# Design review: a minibinder against PhnG

The starting design was a 94-residue minibinder directed at PhnG, a phosphonate C-P lyase system protein from Alicyclobacillus.

Target sequence: MDTRQRTKILSEISLRELQPWMVQVKRMADIQVIKPPQMGLVMMRAKESVEQEVFNAGEVLVSECAVMVDGQLGYGVITEKDLERVHALAVLDAIFHANNSKWEALQKELDAWLLEQEGQQDESWRRDFAKIQRSLVNFDLLEEVDND

Starting binder sequence: NLLDNLTISLELWSYPLDDNTLAREIEITINGDTFHVRIRIKFDGDEPTYEPSRDGFDNDNIVLVSAYFDDDDDLVLRFRDGDRTFELILRFLR

Structure prediction before any mutation:
């Protein structure tokens, strides 16, 4: 399971289901908060090419958190108000990316568990698969951001 | 106007790219069409910096033409759909 897929699955899991994993991590290491769990907002505006008018397109609530576990940075972000869950996501993100053998057993257990969760989420997605496939657009922004 | 009844939703998640760089994925749904945009977030000081990234997949019908932070530090995403263009402007507030 690749990193992007794992993070996507984790972001859809409830706090109640994440808590047992958090208990395991807290028994094995201290968690340092880098960016405390906090709310943010994404304001969206749209500008069409003909009239060049700008429209308010909506607002999205965001929760963010960054932590450090055994020197490994972890980051959580979700599009809702849930400060406890985003903290848990940040912690588990750090564990998944840790290069310490201390975490290998937990990483393998988490991966196996997330594969089970993916199967359940995938069943929910099957009825909407054609709509999602028609609408999927992925972008490579690296070339534009570098401004080279 | 094409955008009179615009429906936009947004999903975010992040994952590390290297020791001090995160990818932030932005999933944008515009009237049922879904787009993925990736932003790099660099931790090279006391405050994170945000640099949009073009890591992702192509779409046959709609193309992201450019992504940049403007003078107001808003993320501007410019799309092309055939001969038409439109922009989404995202402001991240703390």
């Amino acid at each position: 399971m690749d990193t992007r897929q794992r993070t996507k699955i984790l972001s859809e899991i409830s706090l109640r289901e994440l808590q047992p994993w958090m208990v395991q991590v807290k028994r094995m290491a201290d968690i340092q908060v880098i960016k405390p769990p906090q709310m943010g907002l994404v304001m969206m505006r749209a500008k069409e090419s003909v009239e060049q008018e700008v429209f308010n397109a909506g607002e999205v609530l965001v929760s963010e958190c960054a932590v450090m576990v055994d020197g490994q940075l972890g980051y959580g972000v979700i599009t809702e108000k849930d400060l406890e869950r985003v903290h848990a996501l940040a912690v588990l993100d750090a564990i998944f990316h840790a290069n310490n053998s201390k975490w290998e057993a937990l990483q393998k257990e988490l991966d196996a568990w997330l594969l089970e969760q993916e199967g359940q989420q995938d069943e929910s997605w099957r009825r909407d698969f054609a709509k999602i496939q028609r609408s999927l657009v992925n972008f490579d922004l690296l070339e534009e951001v570098d401004n080279d | 106007n094409l955008l009179d009844n615009l429906t936009i939703s947004l999903e975010l998640w992040s994952y590390p790219l290297d020791d001090n760089t995160l990818a932030r994925e932005i999933e944008i749904t515009i009237n049922g069409d879904t787009f993925h945009v990736r932003i790099r977030i660099k931790f090279d000081g006391d405050e994170p910096t945000y640099e949009p990234s073009r890591d992702g997949f192509d779409n046959d019908n709609i193309v992201l033409v450019s992504a940049y932070f403007d003078d107001d530090d808003d993320l501007v995403l410019r799309f092309r759909d055939g001969d038409r263009t439109f922009e989404l402007i995202l402001r991240f507030l703390r």

All structures and binding effects described here were inferred by computation, not observed.

The binder's last strand, from Thr85 to Leu93, paired backbone to backbone with the target's Leu41–Ser49 stretch. Binder Leu10, Leu90 and Phe92 covered the greasy patch at target Val42 and Met44, while binder Leu12 and Leu22 lay against target Val77 and Tyr75, respectively. Binder Glu25 and Glu27 formed salt bridges with Arg4 and Lys8 on a target helix.

## 1. Leu6→Met + Ser14→Phe + Ser53→Ala

Given these edits, the model expected greatly diminished binding. No reliable pose emerged. Of the three binder residues, only Ser14, in the first strand, had held a steady contact, against target Tyr75. A phenyl ring may not have fitted there, but that edit was never isolated.

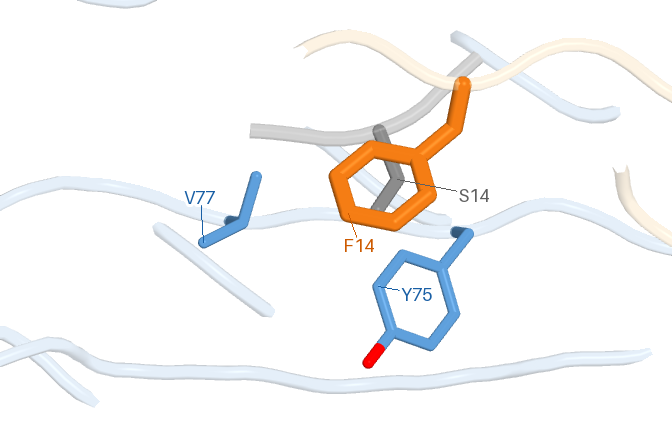
Ser14→Phe near target Tyr75 and Val77, with the old side chain gray, the new one orange and target residues blue. Here and below, any dashes link polar atoms that lie close in one sampled model; only those that persist from model to model count as bonds in the text.

## 2. Pro16→Ala

This variant's predicted affinity was higher than the starting design's, making it the running best. In the first strand, proline had only rested against target His97. Alanine kept that contact and added backbone hydrogen bonds to target Asp93 and His97, plausibly because removing the ring freed an amide NH. Binder Ser14 also reached target Val77, although binder His36 lost its hydrogen bond to target Arg4.

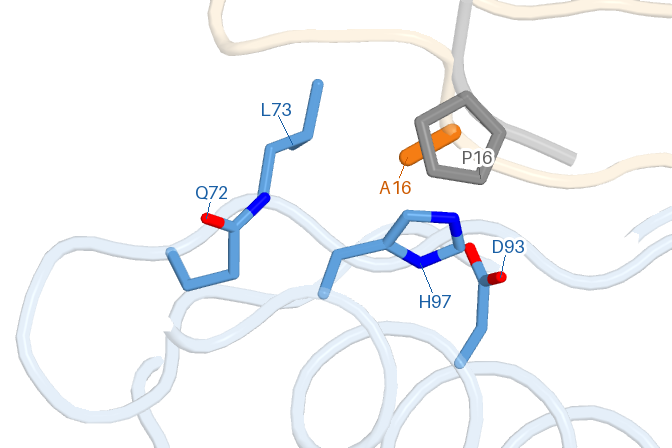
Pro16→Ala beside target Gln72, Leu73, Asp93 and His97.

## 3. Asp44→Asn + Asp55→Ser + Phe57→Lys

Taken together, these edits appeared roughly binding-neutral in the model and were not kept. None of these loop and fourth-strand positions touched the target steadily before or after, which probably explained the tolerance. Elsewhere, binder Leu12 slipped off target Val62.

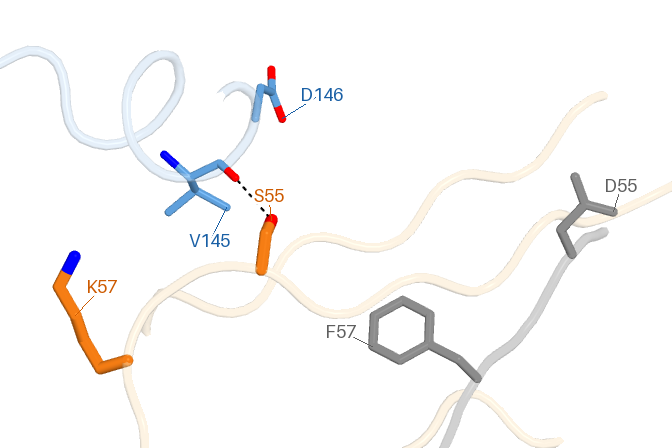
Asp55→Ser + Phe57→Lys with target Val145 and Asp146, the old binder laid onto the new pose.

## 4. Leu10→Lys + Glu27→Asp + Leu64→Ile

With this combination, the model expected much weaker binding. It could not place the binder with confidence. Lysine put a charge where binder Leu10 had covered target Met44, and aspartate shortened the second-strand side chain that had reached target Lys8. Either could have hurt, and an indirect effect of the noncontacting position 64 remained possible.

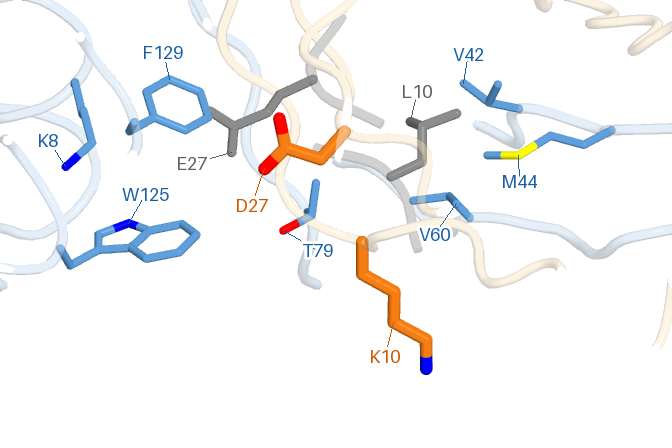
Leu10→Lys + Glu27→Asp near target Lys8, Val42, Met44 and Val60.

## 5. Leu22→Arg + Phe35→Leu + Leu90→Trp

This variant's modelled affinity fell far below that of the running best. The binder adopted a different pose. In its second strand, Arg22 retained leucine's contact with target Tyr75, engaged target Leu73 and formed a salt bridge with target Asp93. In its last strand, Trp90 kept target Val42 but exchanged Met44 for Val62. Position 35 stayed out of contact. The larger side chains may have forced the rearrangement, which the new contacts evidently did not repay.

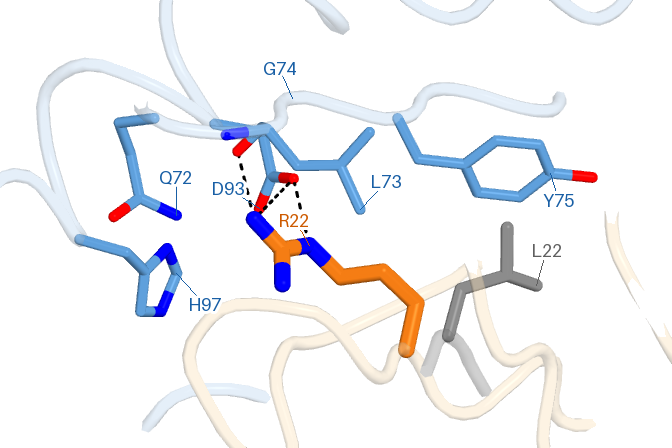
Leu22→Arg near target Leu73, Tyr75, Asp93 and His97.

## 6. Leu12→Ile

Taken on its own, this edit was predicted to make little difference, and it was not retained. Isoleucine still lay against target Val77 and Thr79 but missed Val62, and binder Arg24 lost its hydrogen bond to target Tyr75. Either aliphatic shape seemed adequate at this first-strand site.

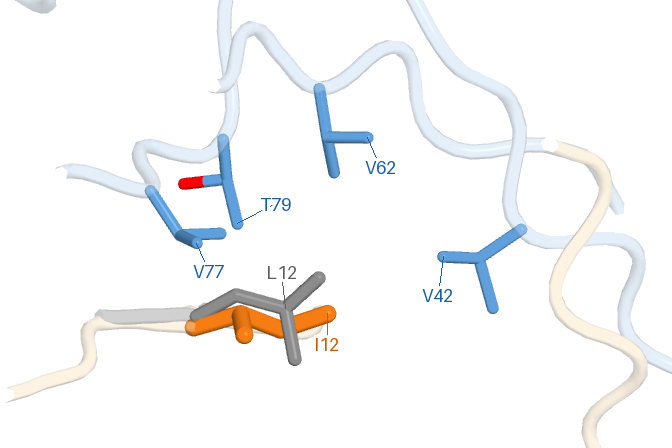
Leu12→Ile among target Val42, Val62, Val77 and Thr79.

## 7. Trp13→Tyr + Gly56→Asp

Given this pair, the model expected improved binding, and the variant became the running best. Tryptophan had lain on target Thr7 and Lys8, hydrogen-bonding to the backbone of Arg4; tyrosine gave up that bond but nestled against all three. Binder Leu12 and Ser14 gained hydrogen bonds to target Thr79 and Tyr75, while binder Ile8 left target Met44. The smaller ring may have reseated the first strand, though Asp56, in a loop without steady contacts, could have contributed.

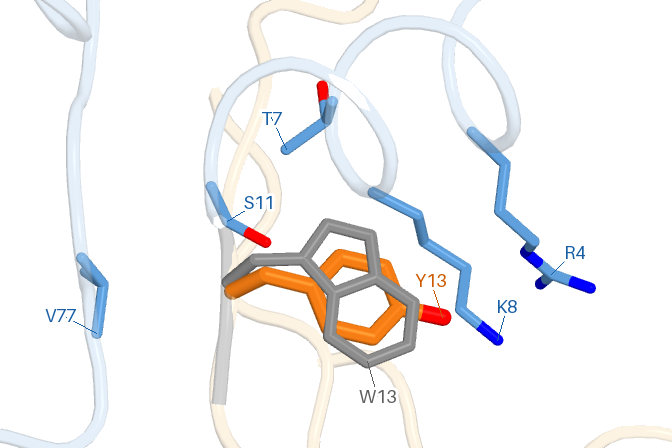
Trp13→Tyr beside target Arg4, Thr7 and Lys8.

## 8. Phe86→Tyr

Seemingly, this variant's predicted affinity was lower than that of the running best. Either ring, in the last strand, only grazed target Lys47 and Glu48. However, binder Thr85 lost a hydrogen bond to target Ser49, and binder Leu3 left target Ala46 and Glu48. The added hydroxyl may have unsettled this end of the interface.

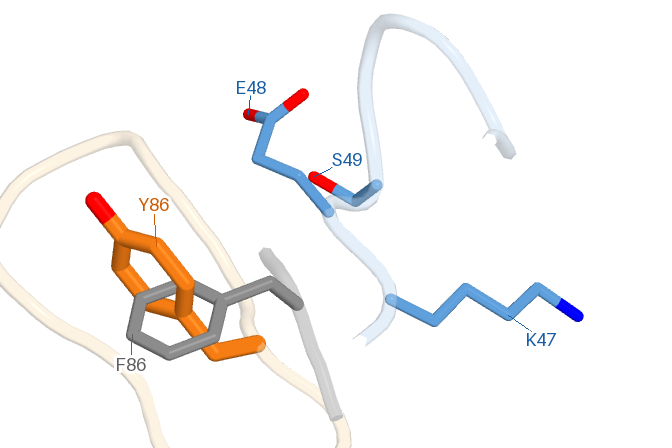
Phe86→Tyr near target Lys47, Glu48 and Ser49.

## 9. Ala23→Val + Arg38→Gln + Arg91→Glu

Together, these edits appeared to favor binding in the model, and all were carried forward. In the last strand, Glu91 preserved the backbone pairing with target Met43 and replaced a like-charge encounter with target Arg45 by a salt bridge. In the third strand, Gln38 removed a positive charge beside target Arg4. Binder position 23 still only brushed target Tyr75. Better charge matching was the likely explanation, although no edit was tested alone and binder Glu11 now sat near target Glu12.

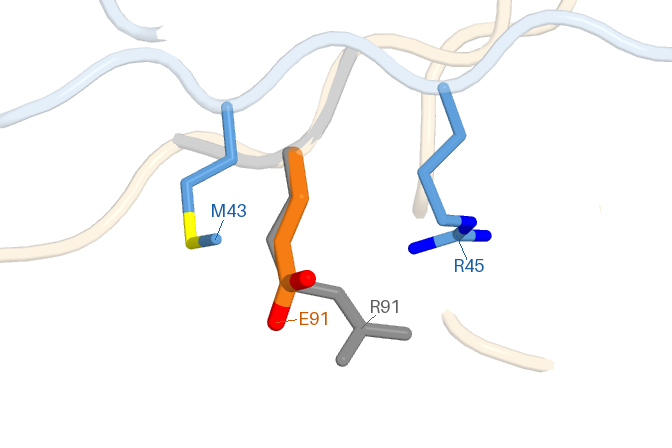
Arg91→Glu beside target Met43 and Arg45.

## 10. Leu22→Ile

For this edit, the model expected diminished binding, so leucine stayed. Both isomers touched target Leu73 and Tyr75, but binder Ile41, Leu12 and Ser14 lost contacts with target Tyr75, Val62 and Thr7, respectively. Branching closer to the backbone may have nudged the binder's sheet out of place.

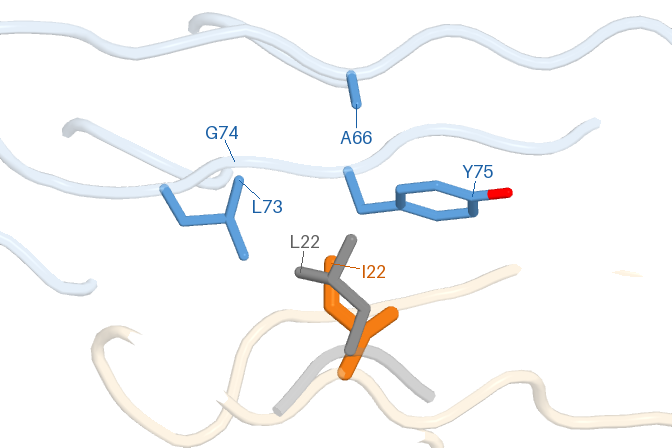
Leu22→Ile near target Ala66, Leu73, Gly74 and Tyr75.

## 11. Glu11→Lys + Glu25→Gln

This variant's computed affinity was lower than that of the running best. In the first strand, Lys11 turned the repulsion with target Glu12 into a salt bridge. In the second, Gln25 still lay against target Arg4 but, being neutral, gave up its salt bridge. Binder Arg94 also lost its pairing with target Glu64.

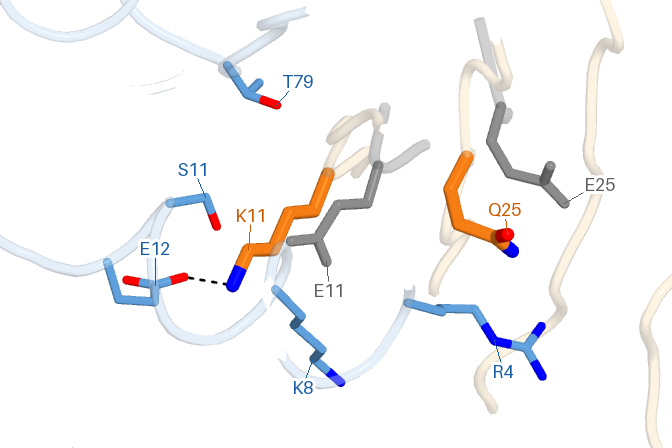
Glu11→Lys + Glu25→Gln near target Arg4, Lys8 and Glu12.

## 12. Glu11→Lys

Taken on its own, this edit appeared about binding-neutral in the model and was not kept. The salt bridge to target Glu12 formed again, perhaps too exposed to add much. This pointed to Glu25→Gln as the liability in the previous variant, and to the value of an acid facing target Arg4.

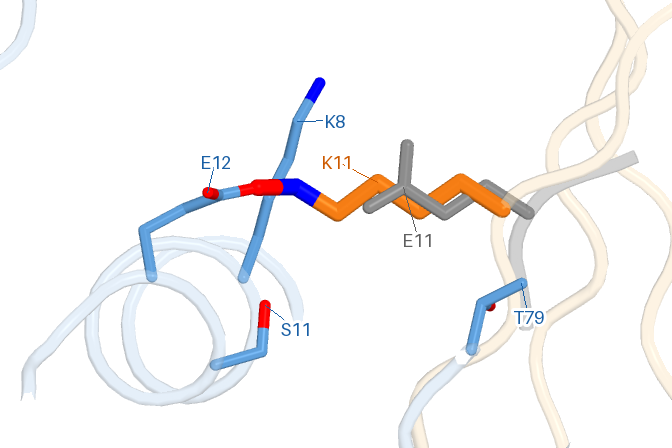
Glu11→Lys near target Lys8, Ser11, Glu12 and Thr79.

## 13. Ile41→Tyr + Leu93→Ile

Given these edits, the model expected weaker binding, and neither was retained. Binder Ile41, in the third strand, had rested on target Tyr75, whereas tyrosine made no steady contact. Binder Ile93 preserved leucine's backbone pairing with target Leu41 and its packing on Leu41 and Met43. Position 41 was therefore the likelier cause, though it was not isolated.

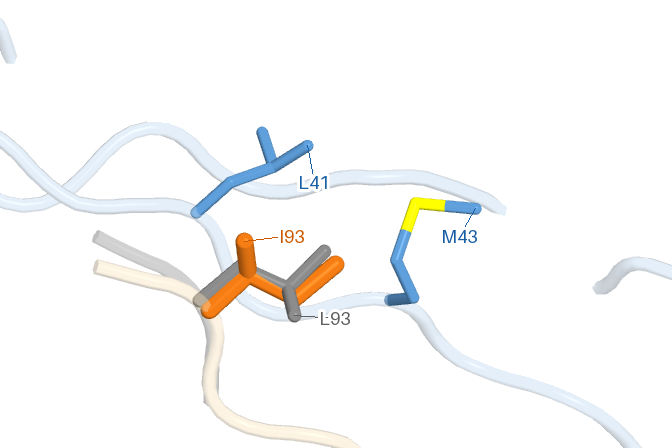
Leu93→Ile beside target Leu41 and Met43.

## 14. Ala16→Val + Glu87→Asp

This variant's predicted affinity about matched that of the running best, which stayed in place. Binder Val16 touched more of the target, adding Gly74, and kept the backbone hydrogen bond to Asp93 but lost the one to His97. These changes may have offset each other. Binder position 87 paired with target Lys47 through the backbone, which the shorter acid preserved.

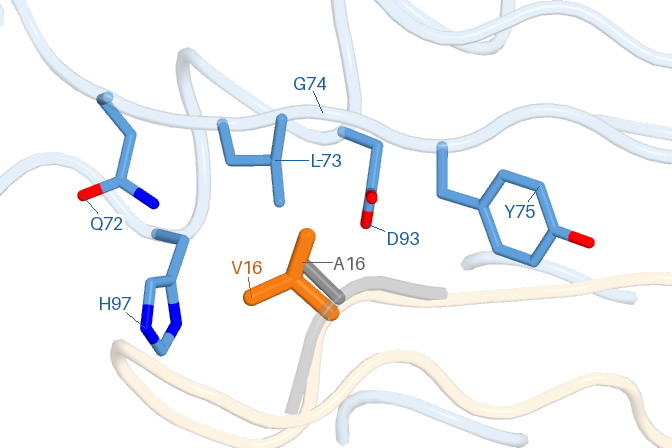
Ala16→Val near target Gly74, Asp93 and His97.

## 15. Val23→Tyr + Leu88→Trp + Arg94→Asn

Taken together, these edits appeared strongly to disfavor binding in the model. The pose shifted. Binder Arg94, at the C-terminus, had hydrogen-bonded to target Gln38 and formed a salt bridge with target Glu64; asparagine merely skimmed that region. Binder Trp88 pressed on target Ala46 and Ala57, where leucine had only grazed Arg45, and binder Leu3 lost its hold on Ala46 and Lys47. Binder Tyr23 made no steady contact. Lost polar contacts and added bulk were both plausible causes.

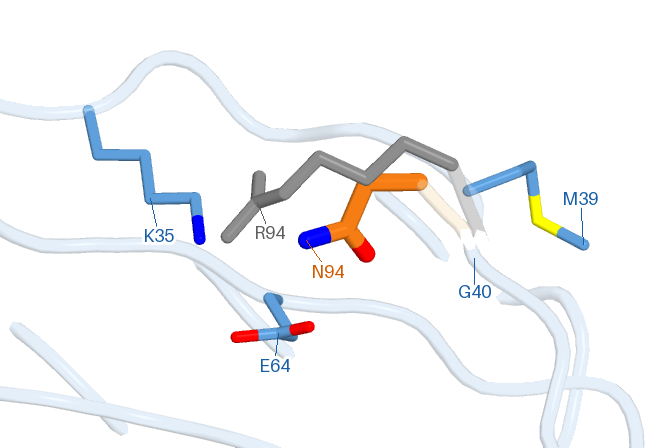
Arg94→Asn near target Lys35, Met39, Gly40 and Glu64, the old binder laid onto the new pose.

## 16. Leu90→Phe

With this edit, the model expected diminished binding. Leucine had spanned target Val42 and Met44, but phenylalanine held only Met44. Binder Leu10 also left Met44 as binder Ile8 moved onto it. As with tryptophan earlier, an aromatic ring seemed to fit this patch less well than leucine.

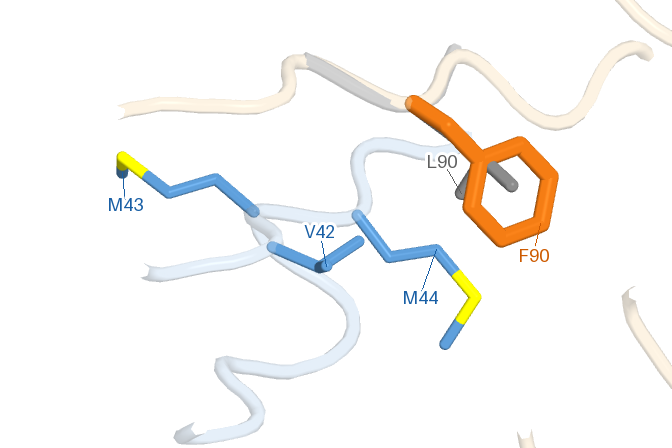
Leu90→Phe beside target Val42, Met43 and Met44.

## The final design and what the target wants

The best design was variant 9, carrying Pro16→Ala + Trp13→Tyr + Gly56→Asp + Ala23→Val + Arg38→Gln + Arg91→Glu. Its predicted binding was far better than the starting design's, with a confidently modelled interface.

Final binder sequence: NLLDNLTISLELYSYALDDNTLVREIEITINGDTFHVQIRIKFDGDEPTYEPSRDDFDNDNIVLVSAYFDDDDDLVLRFRDGDRTFELILEFLR

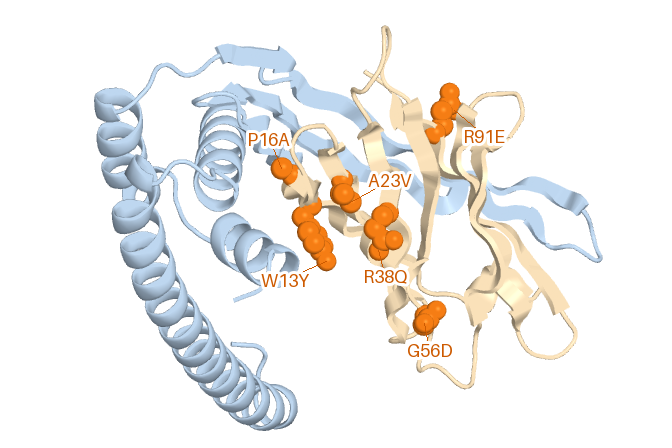
The whole final complex, with the target pale blue, the binder pale orange and side chains that differ from the start as orange spheres.

The predictions favored a binder strand paired along target Leu41–Ser49, backed by aliphatic side chains: Leu10 and Leu90 over the target's Met44 patch, leucine or isoleucine at 12 against target Val77, and Leu22 and Ile41 on target Tyr75. They preferred alanine or valine to proline at binder position 16, where the backbone could bond to target Asp93.

They also favored an acid at binder position 25 facing target Arg4. Support for Tyr13, Ser14, Gln38 and the charged binder residues Glu27, Glu91 and Arg94, which faced target Lys8, Arg45 and Glu64, came only from combined edits, as did that for Leu10 and Ile41.

The predictions argued against aromatics at binder position 90, isoleucine at 22, tyrosine at 86 and, less certainly, bulk at 14 or 88, a charge at 10, and positive residues beside target Arg4 or Arg45.